The binder, a nanobody, covered a largely helical surface of the hydrogenase maturation factor HypA from Thermoplasmata, where exposed hydrophobic side chains lay between charged ones, close to the N terminus. Nothing was measured: the structures were models, and every verdict on binding came from a computed rating of the interface.

Target sequence, possibly a single domain of the protein: MHEFSVMSQIIDGLIEESKKWNAVKVEEVFLDLGDFTMLGEEQLKFSYEILSKDTILQGSTLTINHVKGTIECDCGFKGEMSPSEDSPHRIVPILECPKCRGPARIVNGRECTIKNLRLVVPDV

Starting nanobody sequence: QVQLQESGGGLVQAGGSLRLSCAASGNIDSNYAVGWYRQAPGKEREFVAGIYESDTYYADSVKGRFTISRDNAKNTVYLQMNSLKPEDTAVYYCAAFDITSGNGYWGQGTQVTVSS

Predicted structure:
């Protein structure tokens, strides 16, 4: 399952980051989730609840912030682009520039990254 | 290995109920998370409900209407769907995920059609 595999890697990183701060508890995790990842928010939350059990993350809150997909092209076009909702499969959007039909580059929307953590660290 | 077989789909009028079953051929013990997913025509697959150990999880669109449960003696997971709406029309898939290995197994799906 793609969402479980992605979340497992995120959780491993969260645990390692919490160790660096000698945290005793994680209260809140903020995740940026881009449009071009094609990841389901509710599937990620389900995976988080399961995989955080019996870790320092147990009982923490996962907050997902959506990041709008944007592209640019060498022809000078810059703009927002949404994944097609009409696709019968989960496929990567075709990334043609709408102005010149040349190749477009993703500027934003690939994010699946921890933006911020709220930790409890020990006294002194 | 785990093989999953869904059953209980069909045609039902809005406001009606159905109970889906997901029977596993292999042992789905406490190391498995089991979920129901659905896919309507032209849409992406979406999470519906999940169960892991004694904890249950629901998509916001189905909370209060759907109930997931597990019968370990029968190696079966159920989805009780009440107060069905036309927007619940989809193919419903059962999935089991071994959280230790990360391996996932999917059923072939069962059609649920809710008419107005």
């Amino acid at each position: 399952m793609h969402e479980f595999s992605v979340m497992s890697q995120i959780i491993d990183g969260l645990i390692e980051e919490s160790k660096k701060w000698n945290a005793v508890k994680v209260e809140e995790v903020f995740l940026d989730l881009g449009d071009f990842t094609m990841l389901g928010e509710e599937q990620l939350k389900f995976s988080y609840e399961i995989l955080s059990k019996d870790t320092i993350l147990q009982g923490s809150t996962l907050t997902i912030n959506h990041v709008k997909g944007t592209i640019e092209c060498d022809c000078g076009f810059k703009g927002e682009m949404s994944p097609s909702e009409d696709s019968p499969h989960r496929i990567v959007p075709i990334l043609e520039c709408p102005k010149c039909r040349g190749p477009a580059r993703i500027v934003n929307g690939r994010e699946c990254t921890i933006k911020n953590l709220r930790l409890v660290v020990p006294d002194v | 290995q785990v093989q999953l077989q869904e059953s209980g789909g069909g045609l039902v009028q809005a406001g009606g109920s159905l109970r889906l079953s997901c029977a596993a051929s292999g042992n789905i013990d406490s190391n498995y998370a089991v979920g129901w997913y659905r896919q309507a025509p032209g849409k992406e697959r979406e999470f519906v409900a999940g169960i892991y150990e004694s904890d249950t999880y629901y998509a916001d669109s189905v909370k209060g209407r759907f109930t997931i449960s597990r019968d370990n003696a029968k190696n079966t997971v159920y989805l009780q769907m009440n107060s069905l709406k036309p927007e619940d029309t989809a193919v419903y898939y059962c999935a089991a995920f071994d959280i230790t290995s990360g391996n996932g197994y999917w059923g072939q799906g069962t059609q649920v059609t809710v008419s107005s």

Residues were numbered sequentially along each chain, without an antibody numbering scheme. In the starting model, the binder's framework residue F47 rested against target E42, Q43 and F46. CDR2 reached target F46, E49, I50 and K53, while CDR3 met target M1, F4 and I50. Each design was made from, and compared with, the best one so far, called the reference. All edits were in the binder.

## Design 1: A33->L/G50->I

With A33->L/G50->I, the nanobody was far less likely to bind, by the model. In the reference, A33 of CDR1 lay against target I50, and G50 of CDR2 just grazed target F46. The variant could not be placed reliably. Both edits put branched hydrophobic groups where there had been little or no side chain, so crowding was a plausible cause, although neither could be blamed individually.

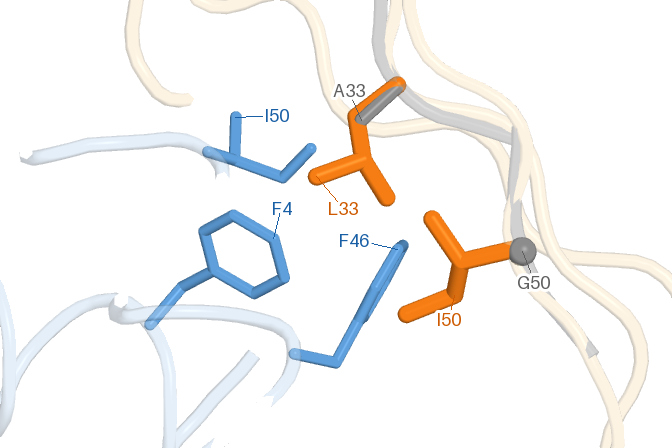
A33->L/G50->I is overlaid on the earlier pose near target F4, F46 and I50, with old side chains in gray, new ones in orange and target residues in blue. In every panel, a dashed line is a polar contact in that particular model; the discussion ignores those that don't recur across predictions.

## Design 2: G50->N

G50->N alone was predicted to weaken binding greatly. The glycine's faint contact with target F46 gave way to a model with no dependable binding geometry. Asparagine is modest in size, but its amide needs hydrogen-bond partners that a phenyl ring supplies poorly. The position probably offered too little room, too little polarity, or both.

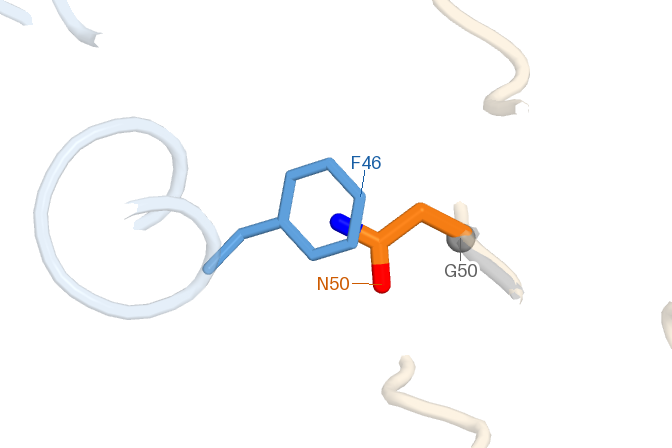
G50->N is overlaid on the earlier pose beside target F46.

## Design 3: F97->Y

The CDR3 edit F97->Y was computed to be unfavorable. F97 had contacted target M1 and F4, whereas the tyrosine variant had no well-defined placement. Tyrosine keeps the ring and adds only a hydroxyl, which may have been hard to accommodate among nonpolar neighbors in this particular arrangement of the interface.

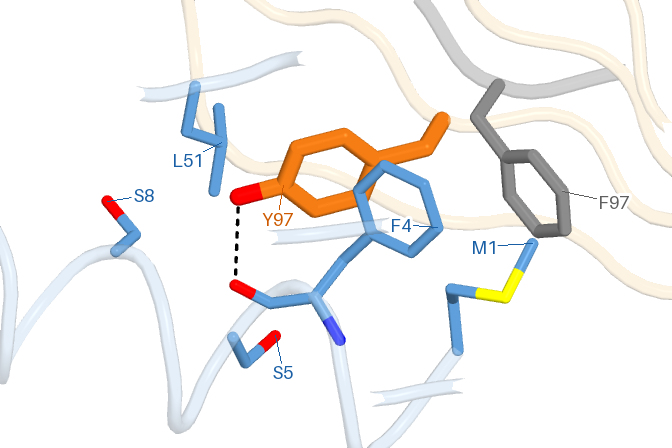
F97->Y is shown with target M1, F4, S5, S8 and L51.

## Design 4: G50->Q/E53->Q

The design carrying G50->Q/E53->Q was expected to be a much weaker binder. In the reference, binder G50 lay at the edge of target F46, and binder E53 formed a salt bridge with target K53. No trustworthy complex emerged after the edits. Neutralizing the glutamate removed a charge partner for the lysine, but the result could not be assigned to that, since an amide at binder position 50 had already been damaging by itself.

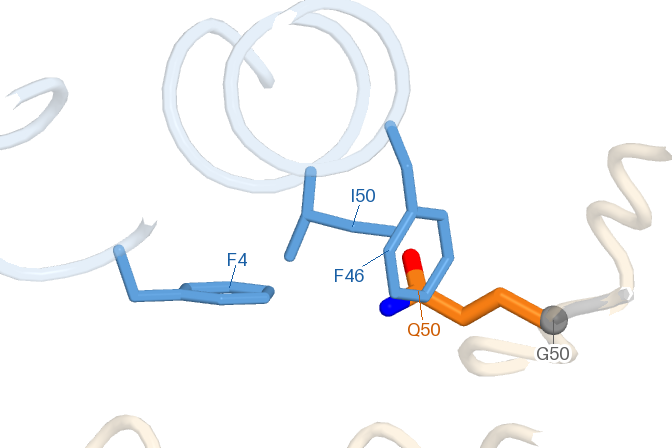
G50->Q is overlaid on the earlier pose near target F4, F46 and I50.

## Design 5: Y52->F/Y58->I

Y52->F/Y58->I, a pair of CDR2 edits, was inferior by the score. Y52 had leaned on target I50 and K53, and Y58 had only brushed target E42. The variant's position on the target was uncertain. One edit removed a hydroxyl and the other replaced a ring with a branched aliphatic group. Either could have mattered along this charged rim, and the old contacts did not show which.

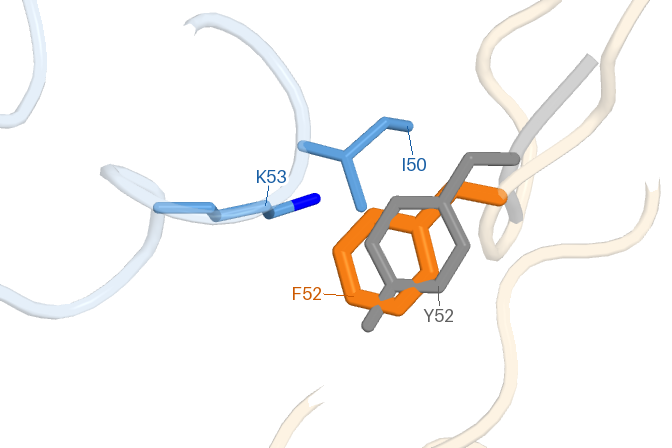
Y52->F is shown beside target I50 and K53.

## Design 6: G102->F

The model rated the nanobody less likely to bind after G102->F. This CDR3 glycine had made no consistent contact with the target, and the phenylalanine variant yielded no reliable arrangement, so contacts did not explain the loss. Glycine allows backbone angles that other residues disfavor, and the loop may have depended on that freedom.

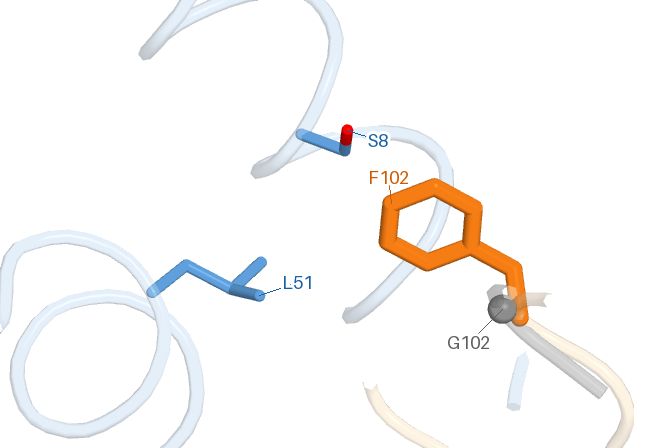
G102->F is shown with target S8 and L51.

## Design 7: D55->A

A large drop in predicted binding followed D55->A. The CDR2 aspartate had formed a salt bridge with target K53, which alanine cannot make, and the model no longer settled on a convincing complex. This suggested that the starting orientation relied on the charge pair, even with binder E53 still available to the same lysine.

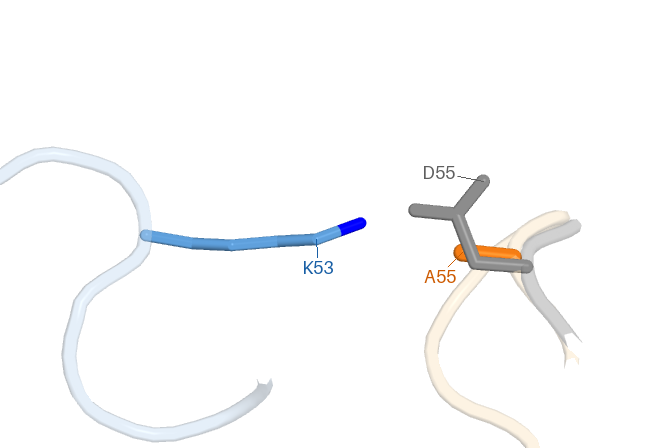
D55->A is shown beside target K53.

## Design 8: G104->W

G104->W was predicted to strengthen binding greatly, and this design became the reference. The CDR3 glycine had lacked any persistent target contact, whereas the tryptophan lay against target M1 and F4. A broad indole ring suits a flexible thioether and a phenyl ring, and covering this nonpolar patch probably anchored the loop.

The nanobody also shifted on the target. Binder A33 gained contact with target F46, and binder Y52 moved from target K53 to E49. At target Q43, binder Y37 exchanged packing for a hydrogen bond, and binder R45 lost its backbone hydrogen bond. Later edits therefore acted on a rearranged interface.

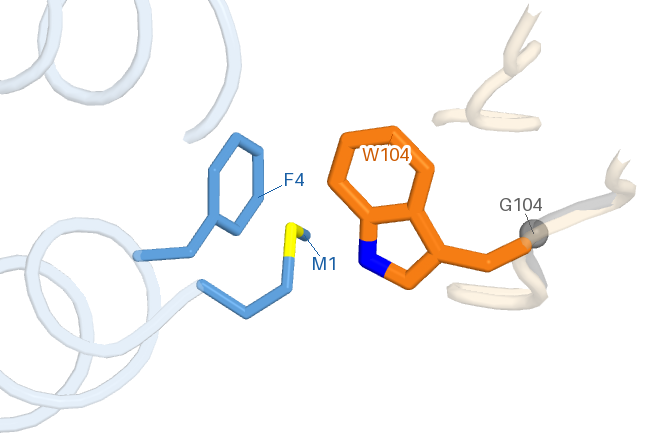
G104->W is shown against target M1 and F4, with the old binder overlaid on the new pose.

## Design 9: Y57->F

Predicted binding was essentially unchanged by Y57->F, and the edit was not kept. Y57 of CDR2 had rested on target K45 and F46 and hydrogen-bonded to target E49. Phenylalanine gave up that bond but remained in contact with all three residues. The ring thus appeared to do most of the work, perhaps because an exposed hydrogen bond gains little over bonding to water.

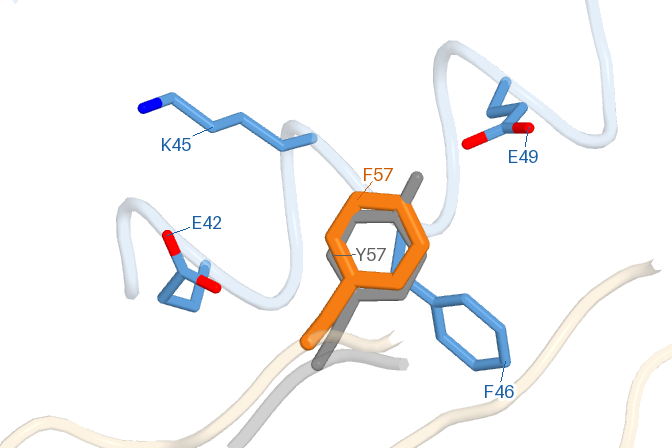
Y57->F is shown among target E42, K45, F46 and E49.

## Design 10: F97->D

F97->D was computed to be highly unfavorable. In the shifted reference, F97 sat against target F4, I50 and L51, and with aspartate the binding geometry became unreliable. A short carboxylate would cover much less of this hydrophobic cluster and would be costly to strip of water, with no countercharge among those neighbors.

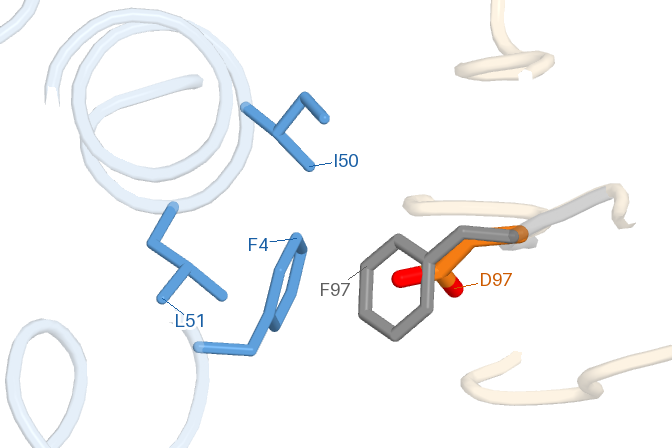
F97->D is overlaid on the earlier pose near target F4, I50 and L51.

## Design 11: Y52->A/Y57->P

By the score, Y52->A/Y57->P was far inferior. Y52 had covered target E49 and I50, while Y57 had met target K45, F46 and E49. The variant found no credible placement. CDR2 lost two aromatic rings at once, and proline may also have distorted its backbone, but these effects could not be separated.

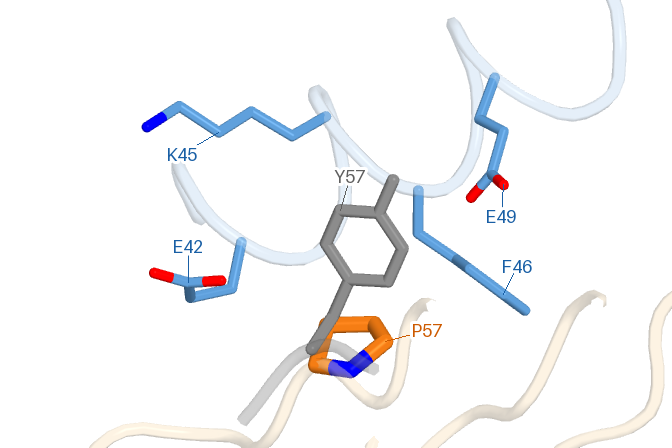
Y57->P is shown with target E42, K45, F46 and E49.

## Design 12: Y57->L

Y57->L gave what was expected to be a much weaker binder. The tyrosine's packing against target K45 and F46 and its hydrogen bond to target E49 had no dependable counterpart in the variant. Since phenylalanine had been tolerated, the missing hydroxyl was an unlikely cause. The site seemed to need a flat aromatic face, which leucine lacks despite being hydrophobic.

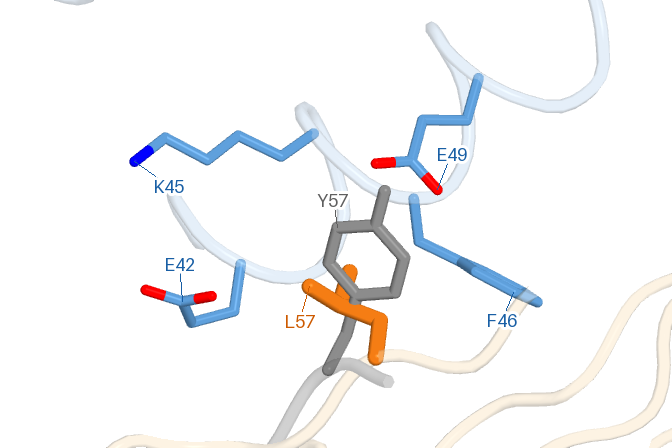
Y57->L is shown among target E42, K45, F46 and E49.

## Design 13: F97->H

F97->H made the nanobody much less likely to bind, according to the model. F97 had engaged target F4, I50 and L51, but the histidine variant could not be positioned with confidence. Imidazole is aromatic, yet smaller and more polar than a phenyl ring. Together with the aspartate result, this suggested that the cluster called for a sizable nonpolar ring surface.

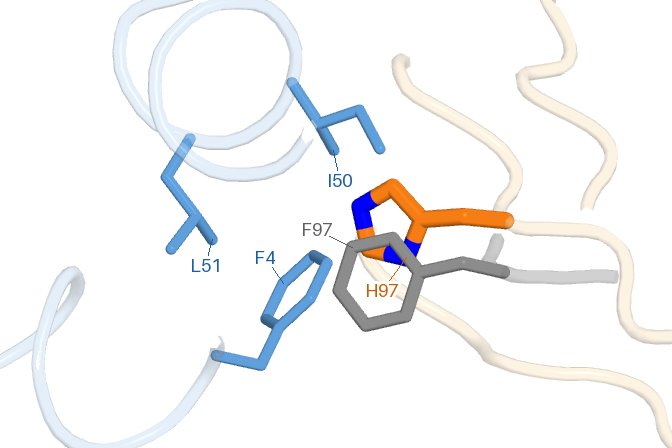
F97->H is overlaid on the earlier pose near target F4, I50 and L51.

## Design 14: D55->R

The charge reversal D55->R was computed to be about neutral and was not adopted. Since the shift, D55 had lain against target E49, bringing two negative charges together. Arginine kept the contact and formed a salt bridge. However, binder Y57 lost its hydrogen bond to the same glutamate, and binder E44 lost contact with target H89. These losses may have offset the better charge pairing.

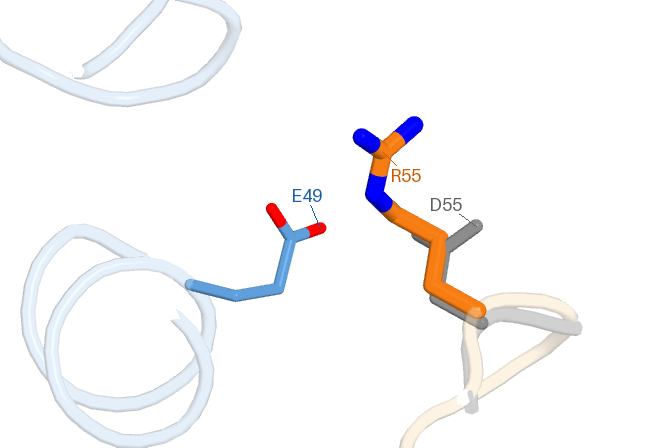
D55->R is shown beside target E49.

## Design 15: D55->P

D55->P also scored about level with the reference, which was retained. Proline only skimmed target E49, and neither it nor binder E53 now placed a negative charge close to that glutamate. The hydrogen bond from binder Y57 to target E49 and the contact of binder E44 with target H89 were lost. Position 55 appeared permissive once it no longer paired with target K53, in contrast to its sensitivity in the starting orientation.

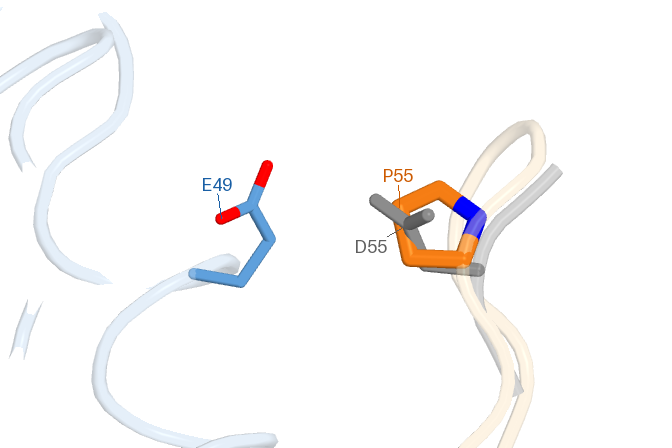
D55->P is shown beside target E49.

## Design 16: V34->M

V34->M was superior by the score and was carried forward as the new reference. Both valine and methionine at this CDR1 position made only marginal contact with target F46, although binder Y37 regained packing against target Q43. The contacts offered little explanation. This side chain usually points into a nanobody's core, so methionine may have acted indirectly by adjusting the support beneath the binding surface.

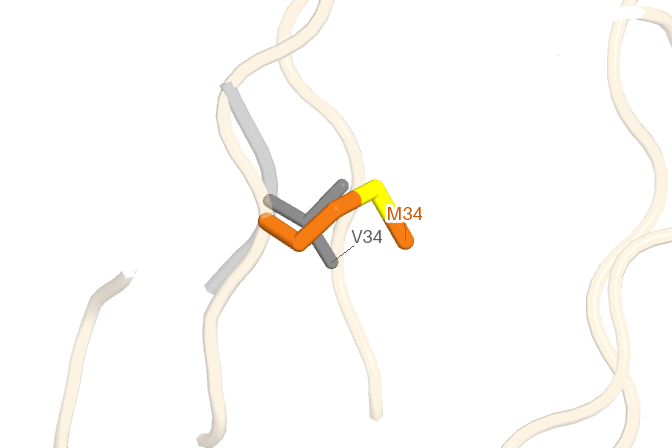
V34->M is shown with no target residue close enough to be drawn.

## Design 17: F97->Y/I99->Y

The paired CDR3 edits F97->Y/I99->Y were predicted to strengthen binding, and both were kept. Position 97 went from contacting target I50 and L51 to contacting target F4 and I50. Position 99 retained target I50 and, as tyrosine, also reached target K53, whose long aliphatic stem can lie along a ring. Elsewhere, binder W104 gained target I50, binder Y57 added packing on target E49, and binder Y52 traded target I50 for K53. Binder Y37 lost its contacts with target Q43.

F97->Y alone had been unfavorable in the starting design. The shifted interface may have accommodated its hydroxyl better, or I99->Y may have outweighed a continuing cost. Neither edit could be credited separately.

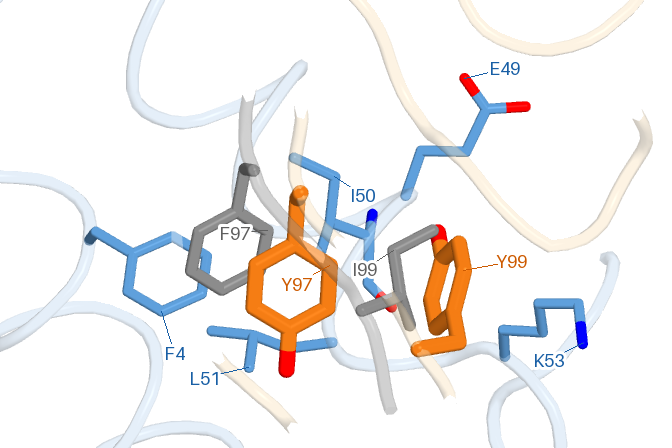
F97->Y/I99->Y is shown with target F4, E49, I50, L51 and K53.

## The resulting design and the target's preferences

The best design overall carried V34->M/F97->Y/I99->Y/G104->W. It had a confidently modelled interface and was expected to be a far stronger binder than the starting nanobody.

Final nanobody sequence: QVQLQESGGGLVQAGGSLRLSCAASGNIDSNYAMGWYRQAPGKEREFVAGIYESDTYYADSVKGRFTISRDNAKNTVYLQMNSLKPEDTAVYYCAAYDYTSGNWYWGQGTQVTVSS

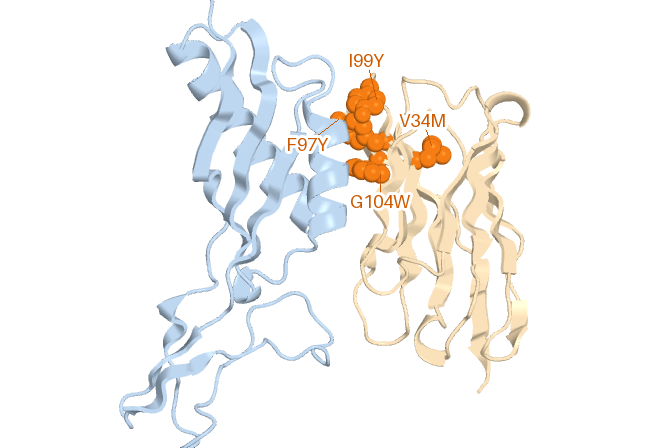
The whole final complex is shown with the target in pale blue, the binder in pale orange and the side chains that differ from the start as orange spheres.

The predictions favored aromatic coverage of target M1, F4, F46 and I50. The clearest gain came from tryptophan at binder position 104, over target M1 and F4. Position 97 needed a large aromatic ring, and tyrosine there was favorable in company with tyrosine at 99, which spanned target I50 and K53. Position 57 accepted tyrosine or phenylalanine against target K45, F46 and E49. Methionine was preferred to valine at 34, probably for indirect reasons. Binder F47, Y52 and W106 and a salt bridge from binder K63 to target E42 also contributed contacts, though none was tested alone.

The predictions argued against replacing binder G50 or putting phenylalanine at 102, both tried only in the starting design, and against aspartate or histidine at 97 and leucine at 57. Charge at binder position 55 seemed important while it paired with target K53, but a new salt bridge to target E49 brought no net gain. Overall, the model favored broad rings on the target's hydrophobic patch, with glycine left in place beside target F46.